# Designing a minibinder against DsrE

The surface covered by this binder is formed by two neighbouring loops, the helix ends leading into them and the adjoining strands. It presents two prolines, a glutamine and several small or aliphatic side chains, with charged residues to one side. It belongs to the sulfur reduction protein DsrE from Lactiplantibacillus.

Target sequence: MTNLVVHVDEPAKVAMAISNVQNFVAVRPTSTVVVVVNGPAITTLTTSAWDALRQALPQVEIDACHNAMASHQISKAQLPSTVTIVPAGVVRIADLQAEGYAYLRP

Starting minibinder, 87 residues: GLSSKEKILEGVHVTYSKKDAGKEKKKVSLAVAAAREELKKRTGLEVRLLGIEPLPSDDPNEVIYRLRFRVGDDIIIVIVHAKLKNQ

Folding the sequences together gives this model.
């Protein structure tokens, strides 16, 4: 069983990341998937860009990097309640890889 | 082994439609949604999914999901019975 961490740091890559997650879960429905959003892509979490994924695949965790939120003046209140805030996106990614998660950057 | 921090929550049930019977992604989605809702209702805490384990059932129209969650400082295993919606 392969678990996956998907790293999204570019706004332009959000649609591809969502498609990759949908395809991965279709083939591996009992794997866990964590999407970690940092860098400039953090601004997409205040938009509707992630809504279809959040609704279709509640098993997928979407993590917002707190440091990126601070850099872009994004508060917790601006995010959907289902988005998890982590202190640092790169630390979350490193910890998941240490737990055996495969890494994908679309 | 022993896991003094692991708790088991049983009695969570979902149904799936006949058209979704071959779609494990859909059954998992239903099971996880129900488990998250039940955990949030009981604890009021945020819930992080750690693992999904399908288990066989004597009923060919049922799959049992053992879902592992982190909830606060605890690990809670939620057992969800996913059965074909009857008739």

No experiment stands behind the structures or affinity changes described here; all are computed predictions.

The binder's first helix lies across target Val25, Ala26, Pro29 and the stretch from Ala56 to Gln59. Its third strand meets target Thr30, Gln59 and Glu61. Each trial edits the best binder so far, called the parent, and is compared with it. Edited residues always belong to the binder.

## Trial 1: Glu24Gln

Glu24, in the first helix, rests against target Pro29, and glutamine keeps its shape without the charge. Predicted affinity holds about steady, so the parent stays. Gln24 keeps the contact, and binder Ala33 now meets target Pro58. The charge at position 24 appears dispensable.

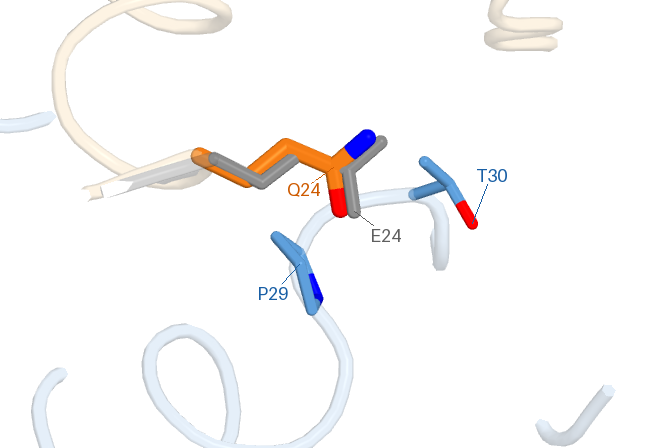
Glu24Gln beside target Pro29 and Thr30, with the old side chain in gray, the new one in orange and target residues in blue. In every panel, a dashed line is a polar contact in that particular model; the text follows the consensus of the predictions, so the two can differ.

## Trial 2: Glu24Gln/Ala33Asn

The same edit beside target Pro29 is paired with one at helix residue Ala33, which only grazes target Pro58. Predicted affinity falls. Gln24 still meets Pro29, and Asn33 lies against Pro58. Since Glu24Gln alone is neutral, asparagine is the likely cause, perhaps because it suits both a helix and a nonpolar ring less well than alanine.

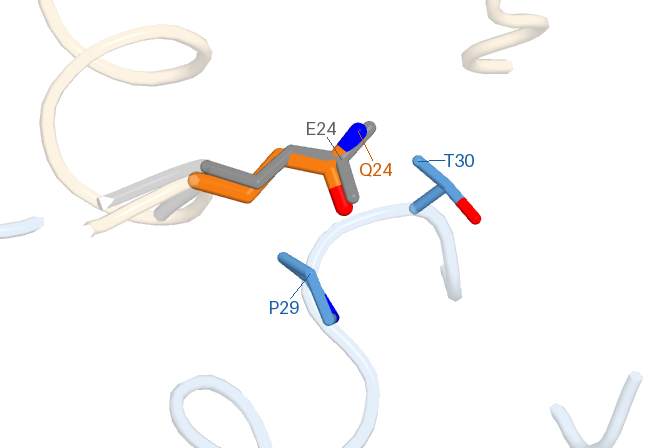
The Glu24Gln edit of this pair, with target Pro29 and Thr30.

## Trial 3: Val28Phe/Glu46Gln

Helix residue Val28 sits against target Gln59, while Glu46, in a loop, has no lasting target contact. With both changed, predicted affinity falls sharply, and the binder cannot be placed reliably. A phenyl ring may be too large for the valine's space, but the two edits are not separated.

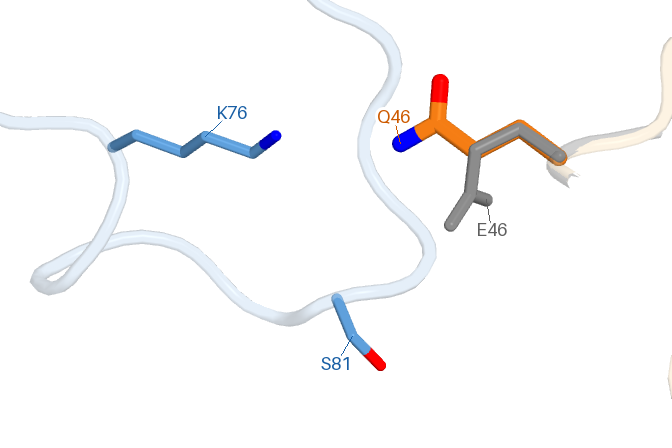
Glu46Gln near target Lys76 and Ser81, with the variant overlaid on the parent's pose.

## Trial 4: Ser29Thr

Ser29, in the helix, touches target Pro58 and hydrogen-bonds to target Gln59 and the backbone of Ala56. Threonine adds one methyl group. The result is a large fall in predicted affinity.

Thr29 keeps the Pro58 and Gln59 contacts but loses the bond to Ala56. Binder Lys25 also parts from target Ala26, and binder Val28 from Gln59. These wider losses suggest that the branched side chain nudges the helix out of place.

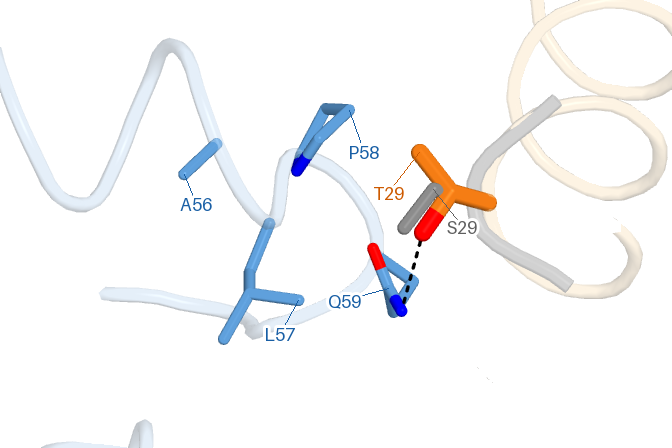
Ser29Thr against target Ala56, Leu57, Pro58 and Gln59.

## Trial 5: Lys25Arg/Gly51Pro

Lys25 extends from the helix over target Val25, Ala26 and Leu57, and strand residue Gly51 just brushes target Thr32. Predicted affinity falls steeply, leaving no dependable model of the complex. Proline restricts the backbone and lacks an amide hydrogen, so it could distort the strand, though this pair alone cannot assign the blame.

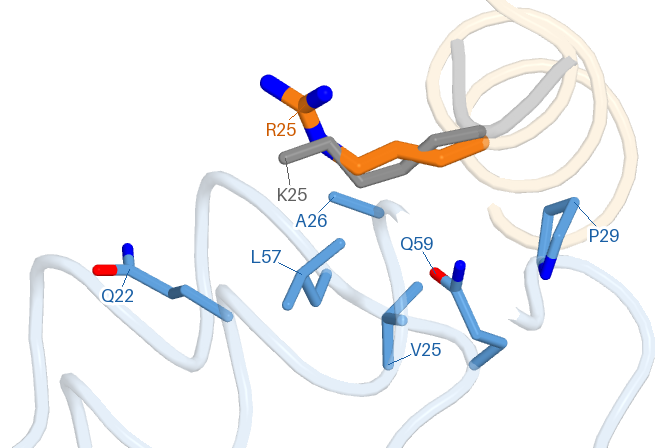
Lys25Arg among target Val25, Ala26, Pro29 and Leu57.

## Trial 6: Ile52Ala

Ile52, in the third strand, leans on target Thr30. When it is trimmed to alanine, predicted affinity falls far below the parent's, and the binding position becomes uncertain. The isoleucine's nonpolar bulk probably anchors the strand on this target loop, and may support the binder's own fold too.

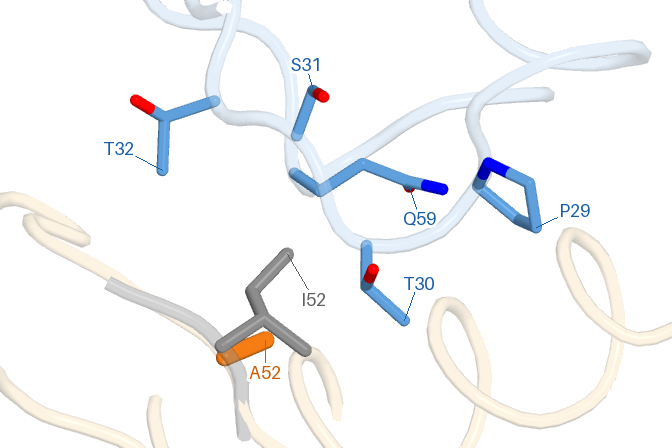
Ile52Ala superimposed on the parent's pose, near target Pro29, Thr30, Ser31 and Thr32.

## Trial 7: Leu49His

Leu49 reaches target Gln59 from the same strand, and histidine puts a polar ring in its place. Predicted affinity falls heavily. No trustworthy arrangement emerges, so the new contacts are unknown. A reasonable inference is that Gln59 fits best against a sizeable aliphatic group.

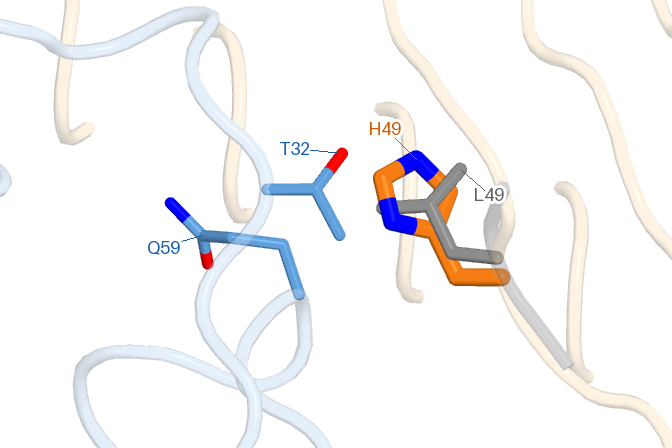
Leu49His beside target Thr32 and Gln59.

## Trial 8: Val28Glu/Val32Glu

These valines lie one helical turn apart. Both contact target Gln59, and Val32 also meets target Pro58. The two glutamates bring a large fall in predicted affinity, with no reliable docking. Burying carboxylates without a positive partner is costly, and they may also repel each other.

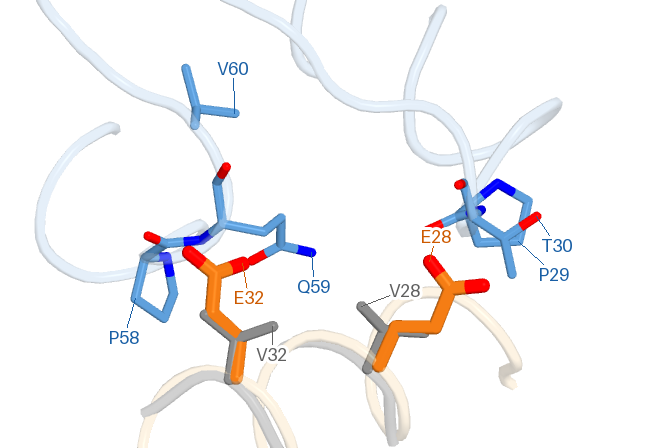
Val28Glu/Val32Glu laid over the parent's pose, with target Pro29, Thr30, Pro58 and Gln59.

## Trial 9: Lys25Arg

Arginine now replaces Lys25 on its own, over target Val25, Ala26 and Leu57. Predicted affinity is essentially unchanged, and the edit is not kept. Arg25 retains the contacts with Val25 and Leu57 but not Ala26, so one long cationic chain seems to stand in for another. This points to Gly51Pro as the likely problem in trial 5.

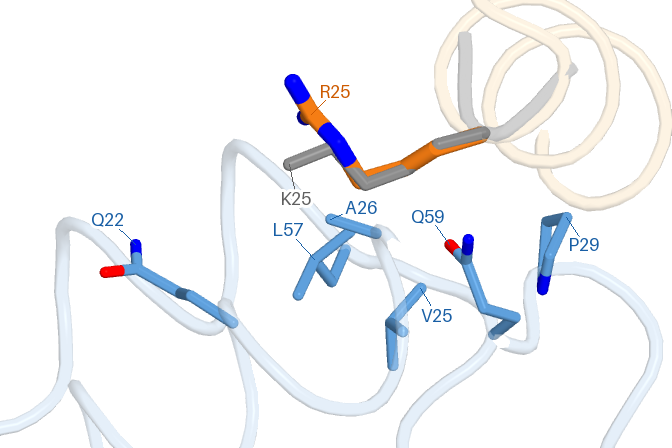
Lys25Arg alone, with target Val25, Ala26, Pro29 and Leu57.

## Trial 10: Val28Ser

Val28, against target Gln59, becomes a smaller, polar serine. Predicted affinity falls sharply, and the binder has no well-defined placement. This single edit shows that the position matters in its own right, probably because valine supplies a compact nonpolar surface for the glutamine.

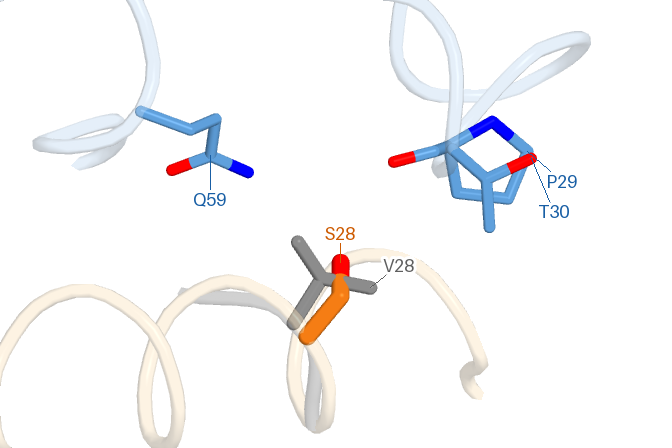
Val28Ser overlaid on the parent's pose, near target Pro29, Thr30 and Gln59.

## Trial 11: Lys25Ala/Leu49Ala

Two side chains are shortened: Lys25, on target Val25, Ala26 and Leu57, and Leu49, on target Gln59. A steep fall in predicted affinity follows. Ala25 reaches only target Val25, while Ala49 merely skims target Thr32, Gln59 and Glu61. Binder Ser29 also loses its hydrogen bond to Gln59. Lost packing is the likely cause, although each edit's share is unknown.

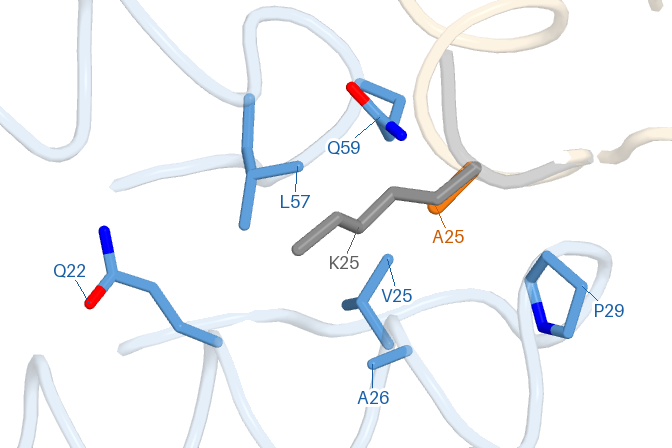
Lys25Ala facing target Val25, Ala26, Pro29 and Leu57.

## Trial 12: Glu24Leu

Glu24, next to target Pro29, is exchanged for a hydrophobic leucine. Predicted affinity falls by a wide margin. Leu24 still touches Pro29, and binder Ala33 gains contact with target Pro58, just as in trial 1, so the contacts do not explain the result. Since glutamine is tolerated, the position may need a polar tip.

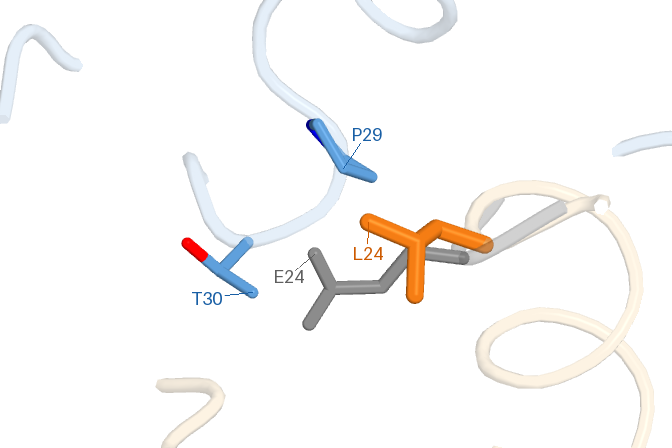
Glu24Leu beside target Pro29 and Thr30.

## Trial 13: Glu46Lys

This edit reverses the charge of loop residue Glu46, which makes no consistent contact with the target. Predicted affinity rises, and the variant becomes the parent. Lys46 only brushes target Ser81 and Val83, too little to account for the gain. Longer-range electrostatics or an effect within the binder might contribute.

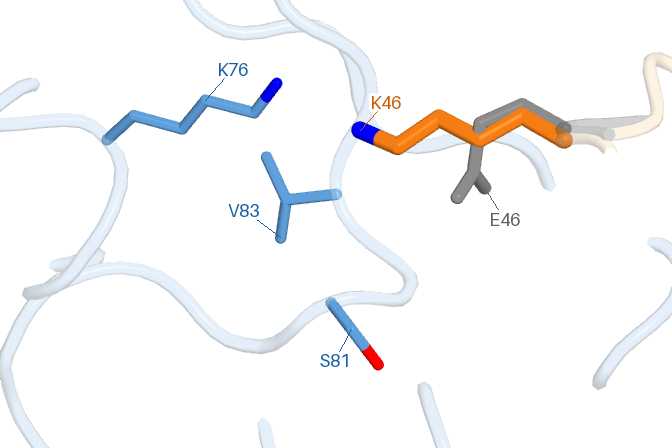
Glu46Lys near target Lys76, Ser81 and Val83.

## Trial 14: Arg48Tyr/Leu49Phe

Strand residue Arg48 lies against target Glu61 and forms a salt bridge with it, though it is also near the like charge of target Arg92. Its neighbour Leu49 contacts target Gln59. With aromatics at both positions, predicted affinity falls greatly, and the complex cannot be modelled with confidence. Tyrosine cannot replace the ion pair, and phenylalanine may crowd Gln59; either could be responsible.

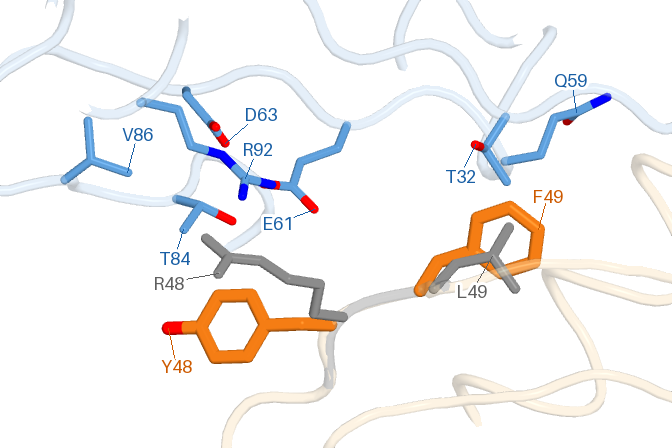
Arg48Tyr/Leu49Phe superimposed on the parent's pose, with target Thr32, Gln59, Glu61 and Arg92.

## Trial 15: Glu24Asp/Val32Leu

In this parent, Glu24 touches target Pro29 and Val32 touches target Gln59. The edits preserve their chemistry while shortening the first and lengthening the second. Predicted affinity falls sharply, with no credible placement of the binder. Shape may matter closely here, and aspartate is also a poorer helix former, but neither edit is tested alone.

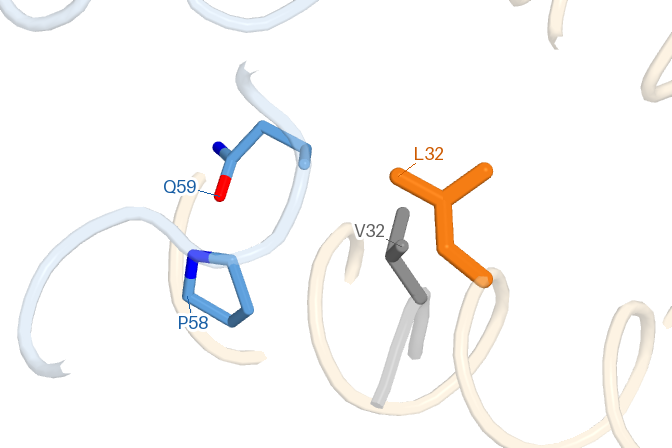
Val32Leu against target Pro58 and Gln59.

## Trial 16: Ser29Leu

Leucine replaces the serine that touches target Pro58 and hydrogen-bonds to target Ala56 and Gln59. The fall in predicted affinity is large.

Despite its size, Leu29 hardly reaches those residues. Binder Lys25 loses target Ala26, binder Val28 loses Gln59, and binder Arg36 loses its hydrogen bond to the Pro58 backbone, while binder Glu24 picks up target Thr30. As with threonine, extra bulk appears to displace the helix.

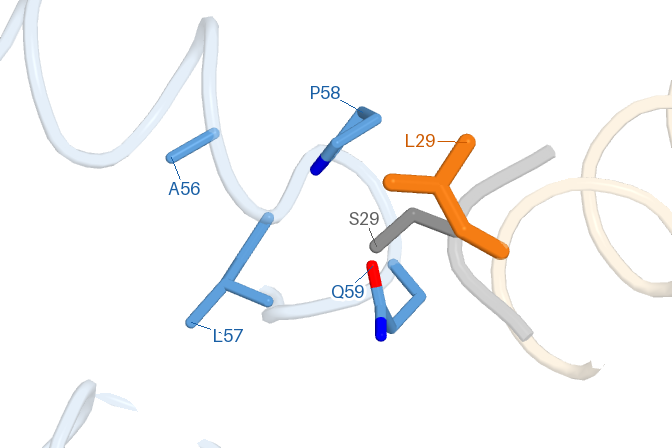
Ser29Leu with target Ala56, Leu57, Pro58 and Gln59.

## Trial 17: Lys25Tyr/Ser29Ala

Lys25, over target Val25, Ala26 and Leu57, becomes aromatic. Ser29, against target Pro58, gives up the hydroxyl that can bond to target Ala56 and Gln59. Predicted affinity rises, and both edits join Glu46Lys in the parent.

Tyr25 keeps the lysine's contacts, adds target Pro29 and hydrogen-bonds through its backbone to Gln59. Ala29 still rests on Pro58, without the serine's hydrogen bonds. The ring plausibly covers the nonpolar patch more fully while alanine lets the helix stay close, though neither edit can be credited alone.

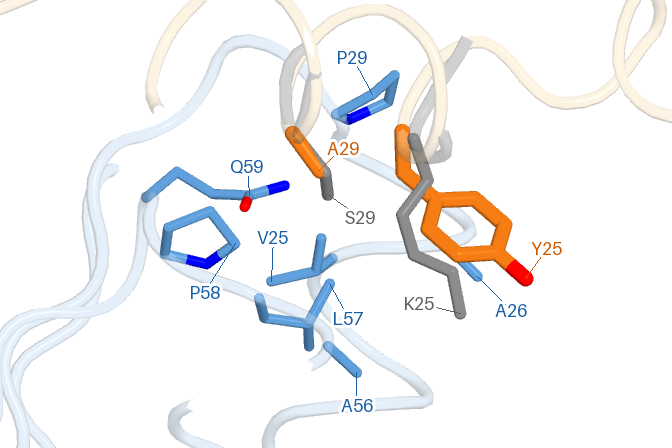
Lys25Tyr/Ser29Ala among target Val25, Ala26, Pro29 and Ala56 through Gln59.

## Trial 18: Val28Tyr/Arg48Asn

Val28, on target Gln59, grows into a tyrosine, and Arg48, the salt-bridge partner of target Glu61, becomes a short, neutral asparagine. Predicted affinity falls steeply, so the parent stands. The binder's position is unresolved, and crowding at Gln59, loss of the ion pair or both could be the reason.

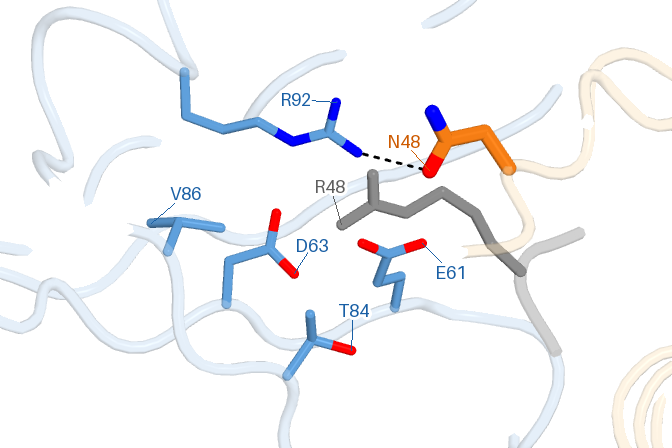
Arg48Asn overlaid on the parent's pose, near target Glu61, Asp63 and Arg92.

## The final design and what the target favors

The best design is Lys25Tyr/Ser29Ala/Glu46Lys. Its predicted affinity is far above that of the starting binder, and its interface is modelled with confidence.

Final sequence: GLSSKEKILEGVHVTYSKKDAGKEYKKVALAVAAAREELKKRTGLKVRLLGIEPLPSDDPNEVIYRLRFRVGDDIIIVIVHAKLKNQ

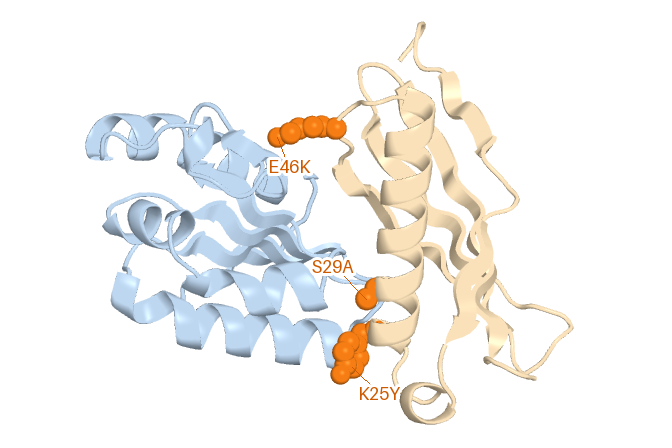
The whole final complex, with the target in pale blue, the binder in pale orange and the side chains changed by Lys25Tyr/Ser29Ala/Glu46Lys as orange spheres.

The predictions favor a binder that surrounds target Gln59 with aliphatic side chains, here Val28, Val32 and Leu49, and sets Ile52 and Pro54 against target Thr30. The best design also retains binder Arg48 paired with target Glu61 and binder Arg36 bonded to the backbone of target Pro58, although neither arginine is tested alone.

Along the binder's helix, the favored combination is tyrosine at position 25, covering target Val25, Ala26, Pro29 and Leu57, with a very small residue at 29, where size seems to matter more than hydrogen bonding. Binder position 24 accepts glutamate or glutamine, and lysine is preferred to glutamate at peripheral position 46.

The predictions argue against extra bulk at binder position 29, leucine at 24, polar replacements at 28 or 49 and truncation at 52. Paired edits also cast doubt on proline at 51, asparagine at 33, and aromatic or acidic side chains in the cluster around target Gln59.